Scientist: The site on this bacterial 5-carboxymethyl-2-hydroxymuconate delta-isomerase has a proline set within a helix, between phenylalanine and leucine. The target sequence is: MPHFIVEATDNLKKSFDFQPLFAEIHEYLASTGVFPLGGIRSRVHWVDVYRMADGKEDDAFIHITLKIGAGRSVECLKPIGEQVFKRLTDFFAPLFAERYFALSFEICEIHEVLNFKKNNVHLRFK

The starting minibinder, 66 residues long, is: SEQERRRRALERIASRFYREAEANRGNKPLFETAVAGLKMILNIARKHGDERLESFVEVLLLELAD

Predicted structure:
Amino acid sequence: MPHFIVEATDNLKKSFDFQPLFAEIHEYLASTGVFPLGGIRSRVHWVDVYRMADGKEDDAFIHITLKIGAGRSVECLKPIGEQVFKRLTDFFAPLFAERYFALSFEICEIHEVLNFKKNNVHLRFK
Amino acid sequence: SEQERRRRALERIASRFYREAEANRGNKPLFETAVAGLKMILNIARKHGDERLESFVEVLLLELAD
């Protein structure tokens, strides 16, 4: 059940639409054979209290976390993470051209045992 | 100038999004992502009052609507 979690400084709000990016990321992740489509969910958390560097410029950041269940090797996950990050850099390229901007991405694992879930969205893809 | 440098970089990126959209007319997620990229550049052009960049991107969007 991958969670694609975007934290974005709210000085970027209304600059672009995340929905097409989410659709592309969901399709890519499902295409790997590692993540069933019905388990993938994305969101944006707009951050209204933040500080970058010395706090003196109108800087922006987007930090993205792909949070997944435990049990996959780094060898499995690294090429997936590299492909996701490439798609992110390609999509956000206009921001780097326009302004000071920081983009970062990480993959995190949910605890193997302390992971509780129930999801009937999977039924839509059977 | 800084504005001219920014405009040239954004035109290059817009051309890339356009080519990606054209190549992926049959792949809805990829097509819509490339179009969203173009719309992001259009918003930047309007924010900075760059009418030349705005017109450049508007033409690309019109060609994709065909």
């Amino acid at each position: 059940m991958p969670h694609f979690i975007v934290e974005a400084t709210d000085n970027l709000k209304k600059s672009f639409d995340f929905q097409p990016l989410f659709a592309e990321i969901h399709e890519y992740l499902a295409s790997t054979g590692v993540f069933p489509l019905g388990g993938i969910r994305s969101r944006v958390h707009w951050v209204d209290v933040y500080r970058m560097a010395d706090g003196k410029e109108d800087d922006a950041f987007i930090h993205i976390t792909l949070k997944i269940g435990a049990g996959r090797s780094v060898e499995c996950l690294k090429p997936i993470g590299e492909q996701v990050f490439k798609r992110l850099t390609d999509f956000f390229a206009p921001l780097f051209a326009e302004r000071y901007f920081a983009l970062s991405f990480e993959i995190c694992e949910i605890h193997e045992v302390l992971n509780f879930k129930k999801n009937n969205v999977h039924l839509r893809f059977k | 100038s800084e504005q001219e440098r920014r405009r040239r970089a954004l035109e290059r990126i817009a051309s890339r999004f356009y080519r990606e959209a054209e190549a992926n007319r049959g792949n809805k997620p990829l097509f819509e992502t490339a179009v969203a990229g173009l719309k992001m550049i259009l918003n930047i052009a309007r924010k900075h009052g760059d009418e030349r960049l705005e017109s450049f991107v508007e033409v690309l969007l019109l060609e994709l609507a065909d």

Colleague: That proline is the target's P94, near F91 and L95, with acidic D90 and E98 on either side. Binder helices 1 and 2 meet this surface, and helix 2 also reaches the target's S15 loop and its helix from P20 to E27. Every structure and outcome here is computed, with nothing measured in a lab.

Scientist: Is any binding benefit predicted from H48D in the binder?

Colleague: None. It's a large liability. H48, on helix 2, hydrogen-bonds to and rests against the target's E98. With aspartate, the binder has no reliable placement, probably because two negative charges would face each other.

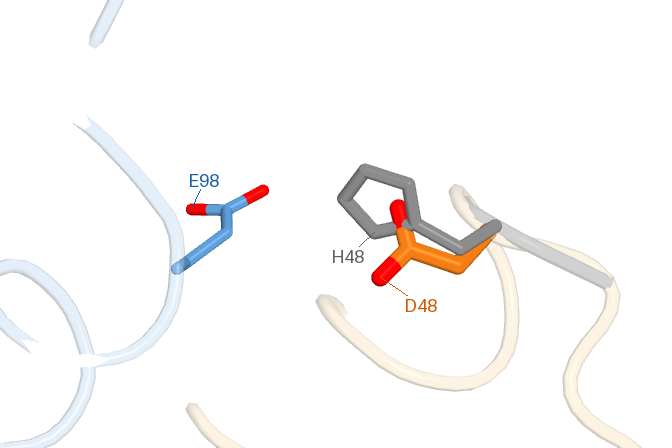
H48D overlaid on the earlier pose near target E98, with the old side chain gray, the new one orange and target residues blue. These views use one predicted model apiece and draw its polar contacts as dashes; the discussion ignores those that don't recur across predictions.

Scientist: Where does A9G stand against the best design so far?

Colleague: Ahead in predicted binding, so it's kept. A9, on helix 1, only grazes the target's A97, and glycine makes no lasting contact. The binder's P29 gains contact with target E24, which may reflect a small shift, but the cause is unclear.

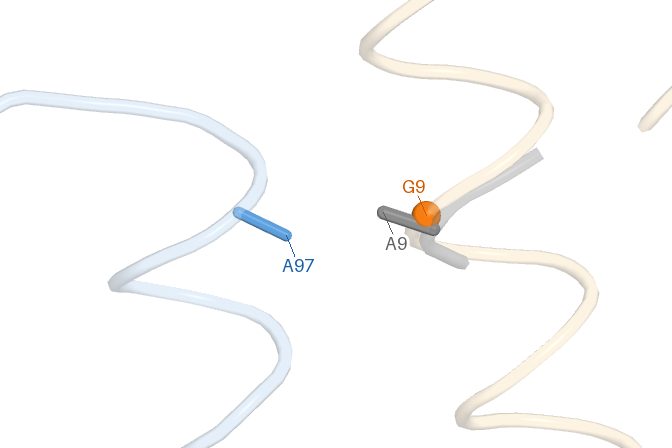
A9G beside target A97.

Scientist: Is I44K expected to increase affinity?

Colleague: No, a large decrease is expected. I44, on helix 2, lies against the target's P94 and E98. Lysine could in principle pair with the glutamate, yet no dependable pose emerges. Isoleucine's compact nonpolar shape may matter more.

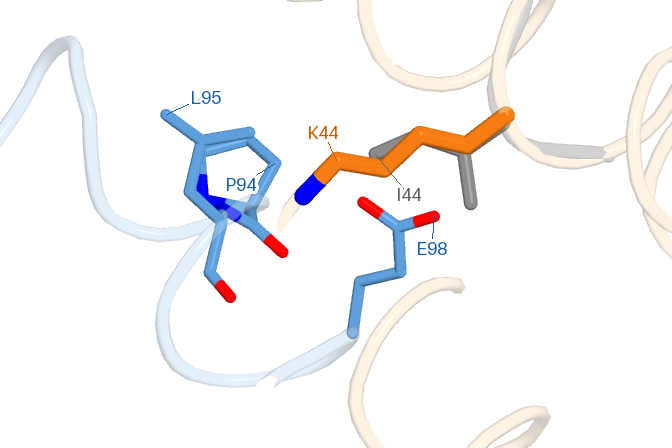
I44K overlaid on the earlier pose near target P94, L95 and E98.

Scientist: Does F17K bring any benefit?

Colleague: No, it's predicted to do serious harm. The F17 ring, on helix 1, covers the target's F91 and P94. With lysine the docking becomes uncertain, presumably because a charged chain is poor cover for that greasy patch.

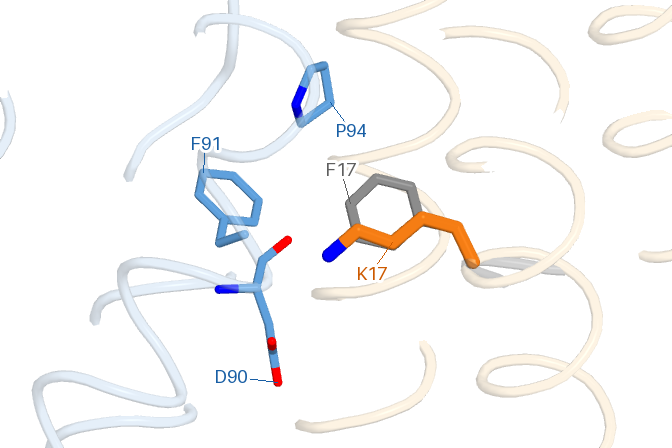
F17K overlaid on the earlier pose near target D90, F91 and P94.

Scientist: How does the R16Y mutant compare?

Colleague: Far behind in predicted binding. R16, on helix 1, lies along the target's D90 and hydrogen-bonds to its backbone. Tyrosine yields no trustworthy pose, and its rigid ring may be unable to copy arginine's flexible reach.

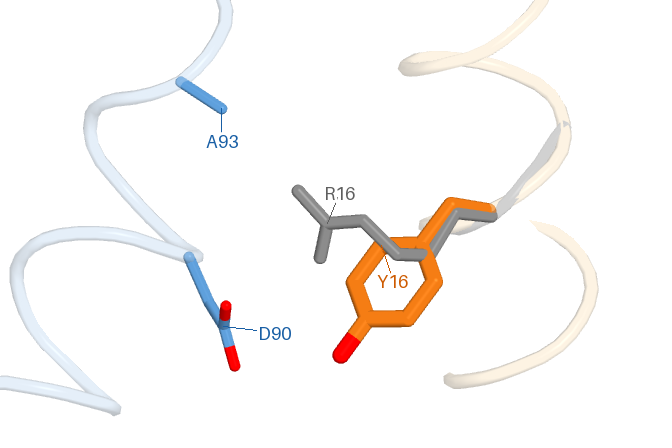
R16Y overlaid on the earlier pose near target D90 and A93.

Scientist: Should R16H raise affinity?

Colleague: No, a steep drop is expected, again without a reliable pose. Histidine can donate a hydrogen bond, but it's shorter than arginine and mostly neutral, so it may suit the target's D90 poorly.

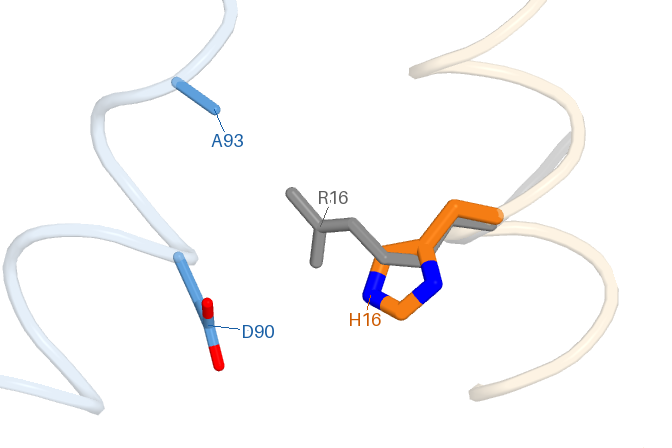
R16H beside target D90 and A93.

Scientist: Is there anything to gain from I44M?

Colleague: No, the predicted cost is large. Methionine stays nonpolar, yet the fit against the target's P94 and E98 gives way to an uncertain placement. That suggests hydrophobicity alone isn't enough, and isoleucine's branching matters.

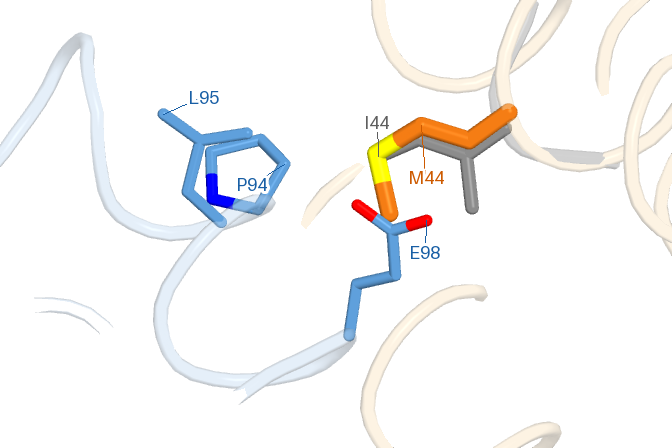
I44M overlaid on the earlier pose near target P94, L95 and E98.

Scientist: Where does I44W fall?

Colleague: Far behind in modelled binding, with no convincing pose. Tryptophan probably overfills the space isoleucine occupies against the target's P94 and E98. All three replacements point to a need for a particular shape.

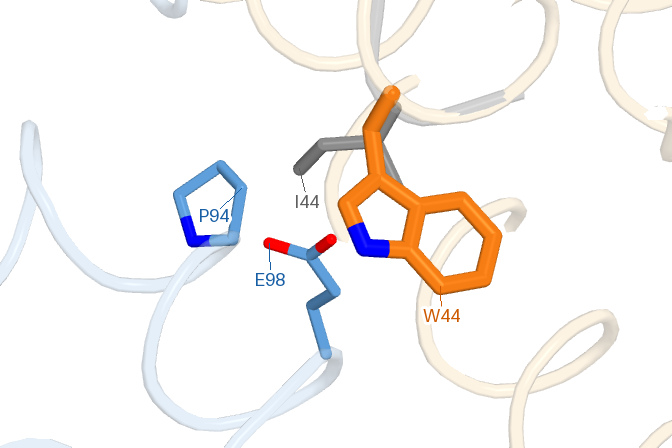
I44W overlaid on the earlier pose near target P94 and E98.

Scientist: Would A36E be expected to tighten binding?

Colleague: No, to weaken it greatly. A36, on helix 2, tucks its methyl against the target's P20 and F91. Glutamate leaves the pose in doubt, plausibly from forcing both bulk and charge into a snug nonpolar spot.

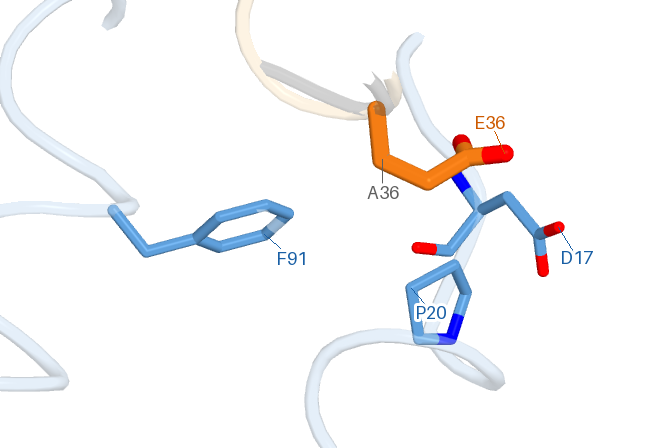
A36E overlaid on the earlier pose near target D17, P20 and F91.

Scientist: Any benefit from K47R?

Colleague: Yes, a large predicted benefit, and it's carried forward with A9G. K47, on helix 2, forms a salt bridge with the target's E98 but sits near its positive R99. Arginine keeps the bridge, adds a hydrogen bond to the target's S15 and no longer crowds R99. Its broad tip seems able to serve both partners.

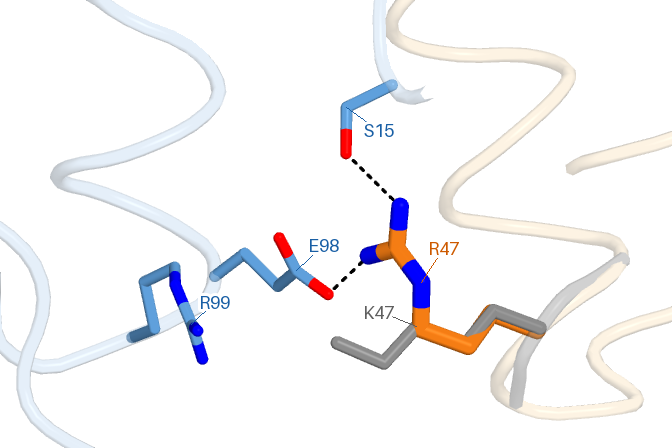
K47R among target S15, E98 and R99.

Scientist: Where does N27S stand?

Colleague: About level in predicted binding, so it isn't kept. Asparagine and serine both merely brush the target's E27 from a binder loop, so little seems at stake.

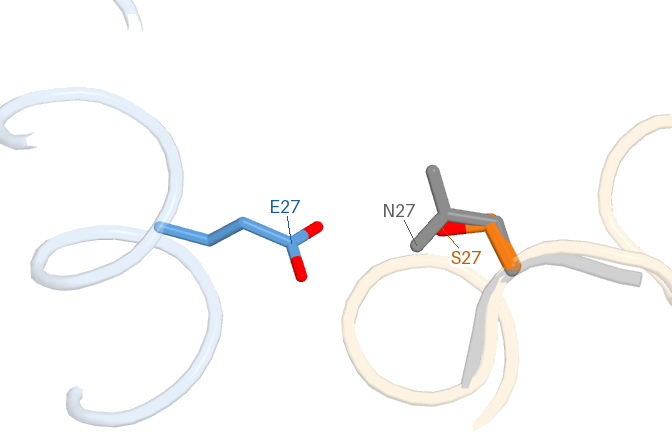
N27S beside target E27.

Scientist: Is R16S expected to improve affinity?

Colleague: No, a sharp fall is expected, and the placement becomes unreliable. Serine is probably too short to replace arginine's packing and backbone hydrogen bond at the target's D90.

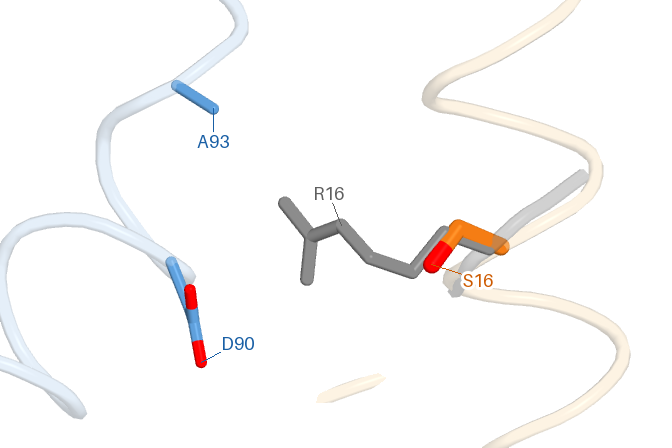
R16S beside target D90 and A93.

Scientist: Does R16H offer a benefit now that K47R is present?

Colleague: None. It remains a major predicted liability. Histidine holds no consistent contact with the target, where arginine engages D90. The gain on helix 2 apparently can't cover that loss on helix 1.

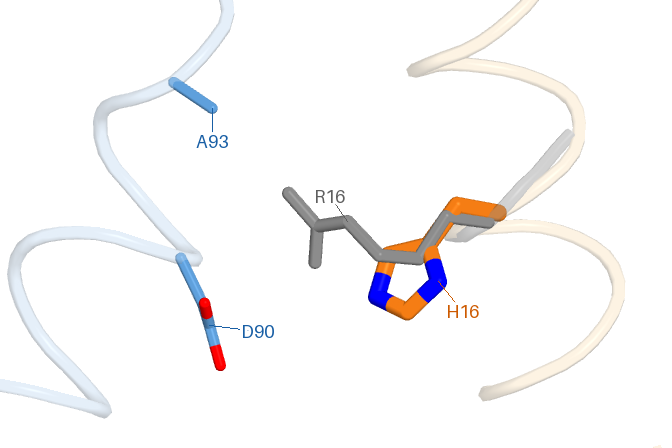
R16H beside target D90 and A93.

Scientist: How does P29V compare with the best design so far?

Colleague: It's ahead in predicted binding, and joins A9G/K47R. On helix 2, proline and valine both touch the target's A23, E24 and E27, while the binder's E32 loses contact with target P20. Those contacts don't explain the gain, though valine may fit more closely or free the backbone.

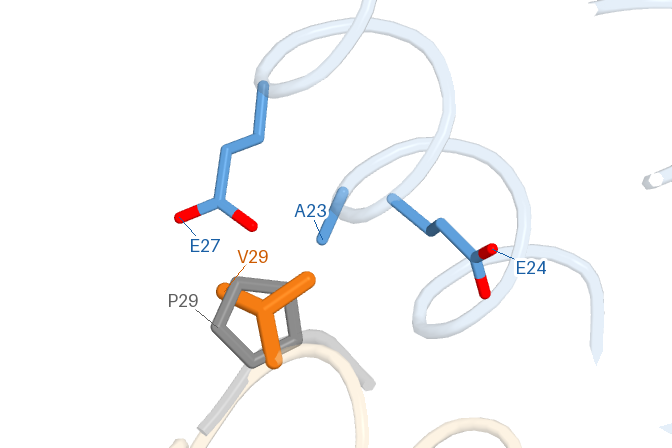
P29V against target A23, E24 and E27.

Scientist: Should M40Q increase affinity?

Colleague: No, a large decrease is expected. M40, on helix 2, nestles among the target's F16, F91, P94 and L95. Glutamine still touches F16 and P94 and hydrogen-bonds to the F91 backbone, but stops packing against F91 and L95. The new bond apparently can't repay putting an amide in a hydrophobic pocket.

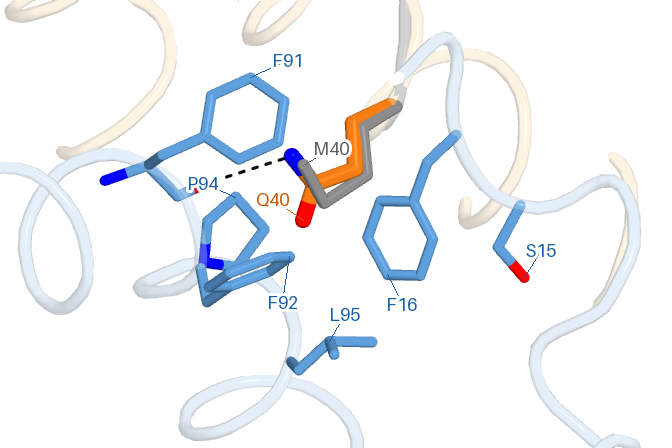
M40Q among target S15, F16, F91, F92, P94 and L95.

Scientist: Is N43D of any benefit?

Colleague: No, it's a heavy predicted loss. N43, on helix 2, hydrogen-bonds to the backbone of the target's S15. Aspartate only skims target K14 and S15, and the binder's T33 stops packing against target P20. The likely reason is that aspartate lacks asparagine's hydrogen-bond donor.

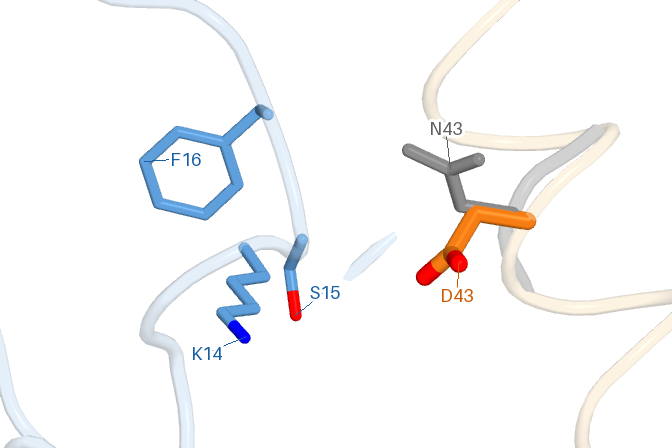
N43D near target K14, S15 and F16.

Scientist: Where does R6S land?

Colleague: Far behind in predicted binding. R6, on helix 1, rests against the target's E98. Serine instead hydrogen-bonds to the backbone of target A97, and the binder's E20 no longer sits close to the like-charged target D90. Both sound helpful, so a long positive side chain by E98 is presumably worth more.

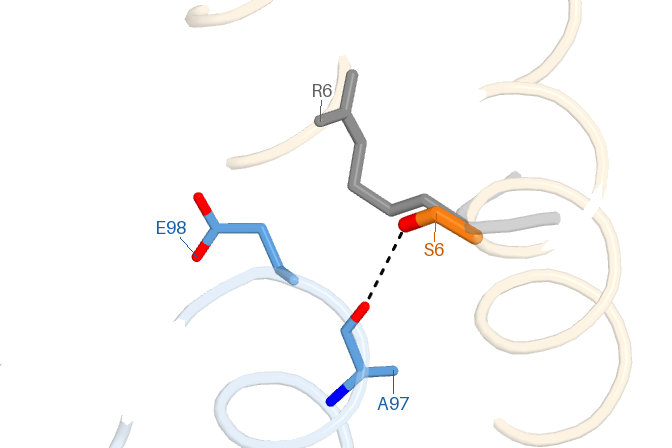
R6S near target A97 and E98.

Scientist: Is L60F expected to raise affinity?

Colleague: No real change is expected, and leucine stays. This position is on helix 3, where neither side chain keeps contact with the target.

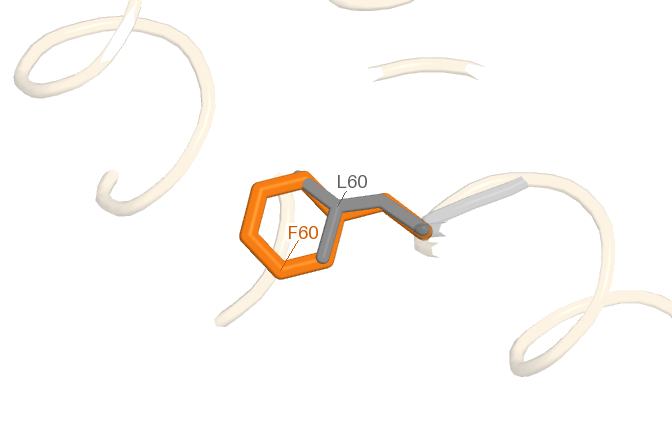
L60F, with no target residue close enough to draw.

Scientist: Any benefit from L10Y?

Colleague: None. It's a predicted liability. L10, on helix 1, sits against the target's P94 and A97. Tyrosine keeps A97 but trades P94 for E98, and the binder's R6 and H48 both stop packing against E98. The larger ring may displace those neighbours.

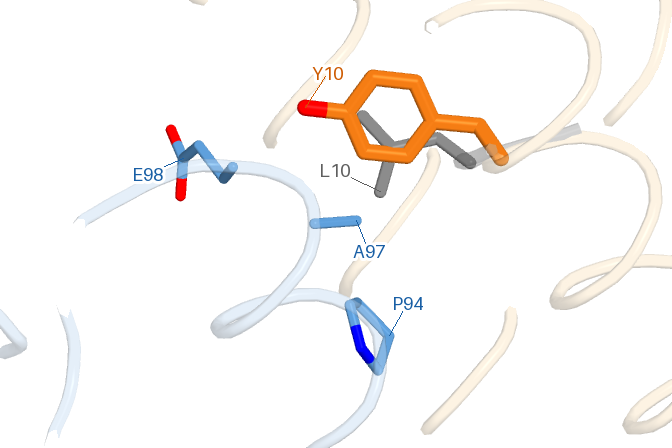
L10Y near target P94, A97 and E98.

Scientist: Which design is best overall?

Colleague: A9G/P29V/K47R, with a confidently modelled interface and predicted binding far better than the start. Its sequence is: SEQERRRRGLERIASRFYREAEANRGNKVLFETAVAGLKMILNIARRHGDERLESFVEVLLLELAD

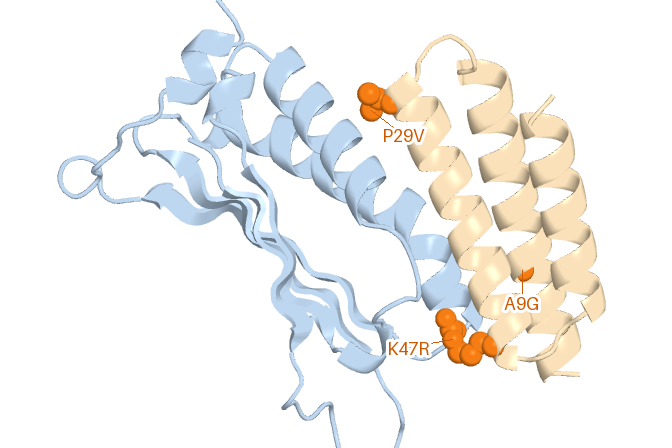
The final complex, with the target pale blue, the binder pale orange and the changed side chains as orange spheres.

Scientist: So what does this target want from a binder?

Colleague: The predictions favor a closely fitted nonpolar centre around the target's F91 and P94. The binder supplies aromatic F17, methionine at 40, branched I44, leucine at 10 and small A36. Its I13 and I41 also touch P94, and T33 hydrogen-bonds to target P20 and E24, though none of those three is varied.

Around that centre, they favor binder side chains that are positive or donate hydrogen bonds: R16 at the target's D90, N43 at its S15 backbone, R6 and H48 at its E98, and R47 linking E98 with S15. Binder G9 and V29 are also preferred, for less clear reasons.

They disfavor charged or polar replacements in the centre, any tested reshaping of I44 or R16, a bulky ring at 10, serine at 6, and aspartate at 43 or 48. A new hydrogen bond isn't predicted to make up for lost packing in either mutant that makes that trade.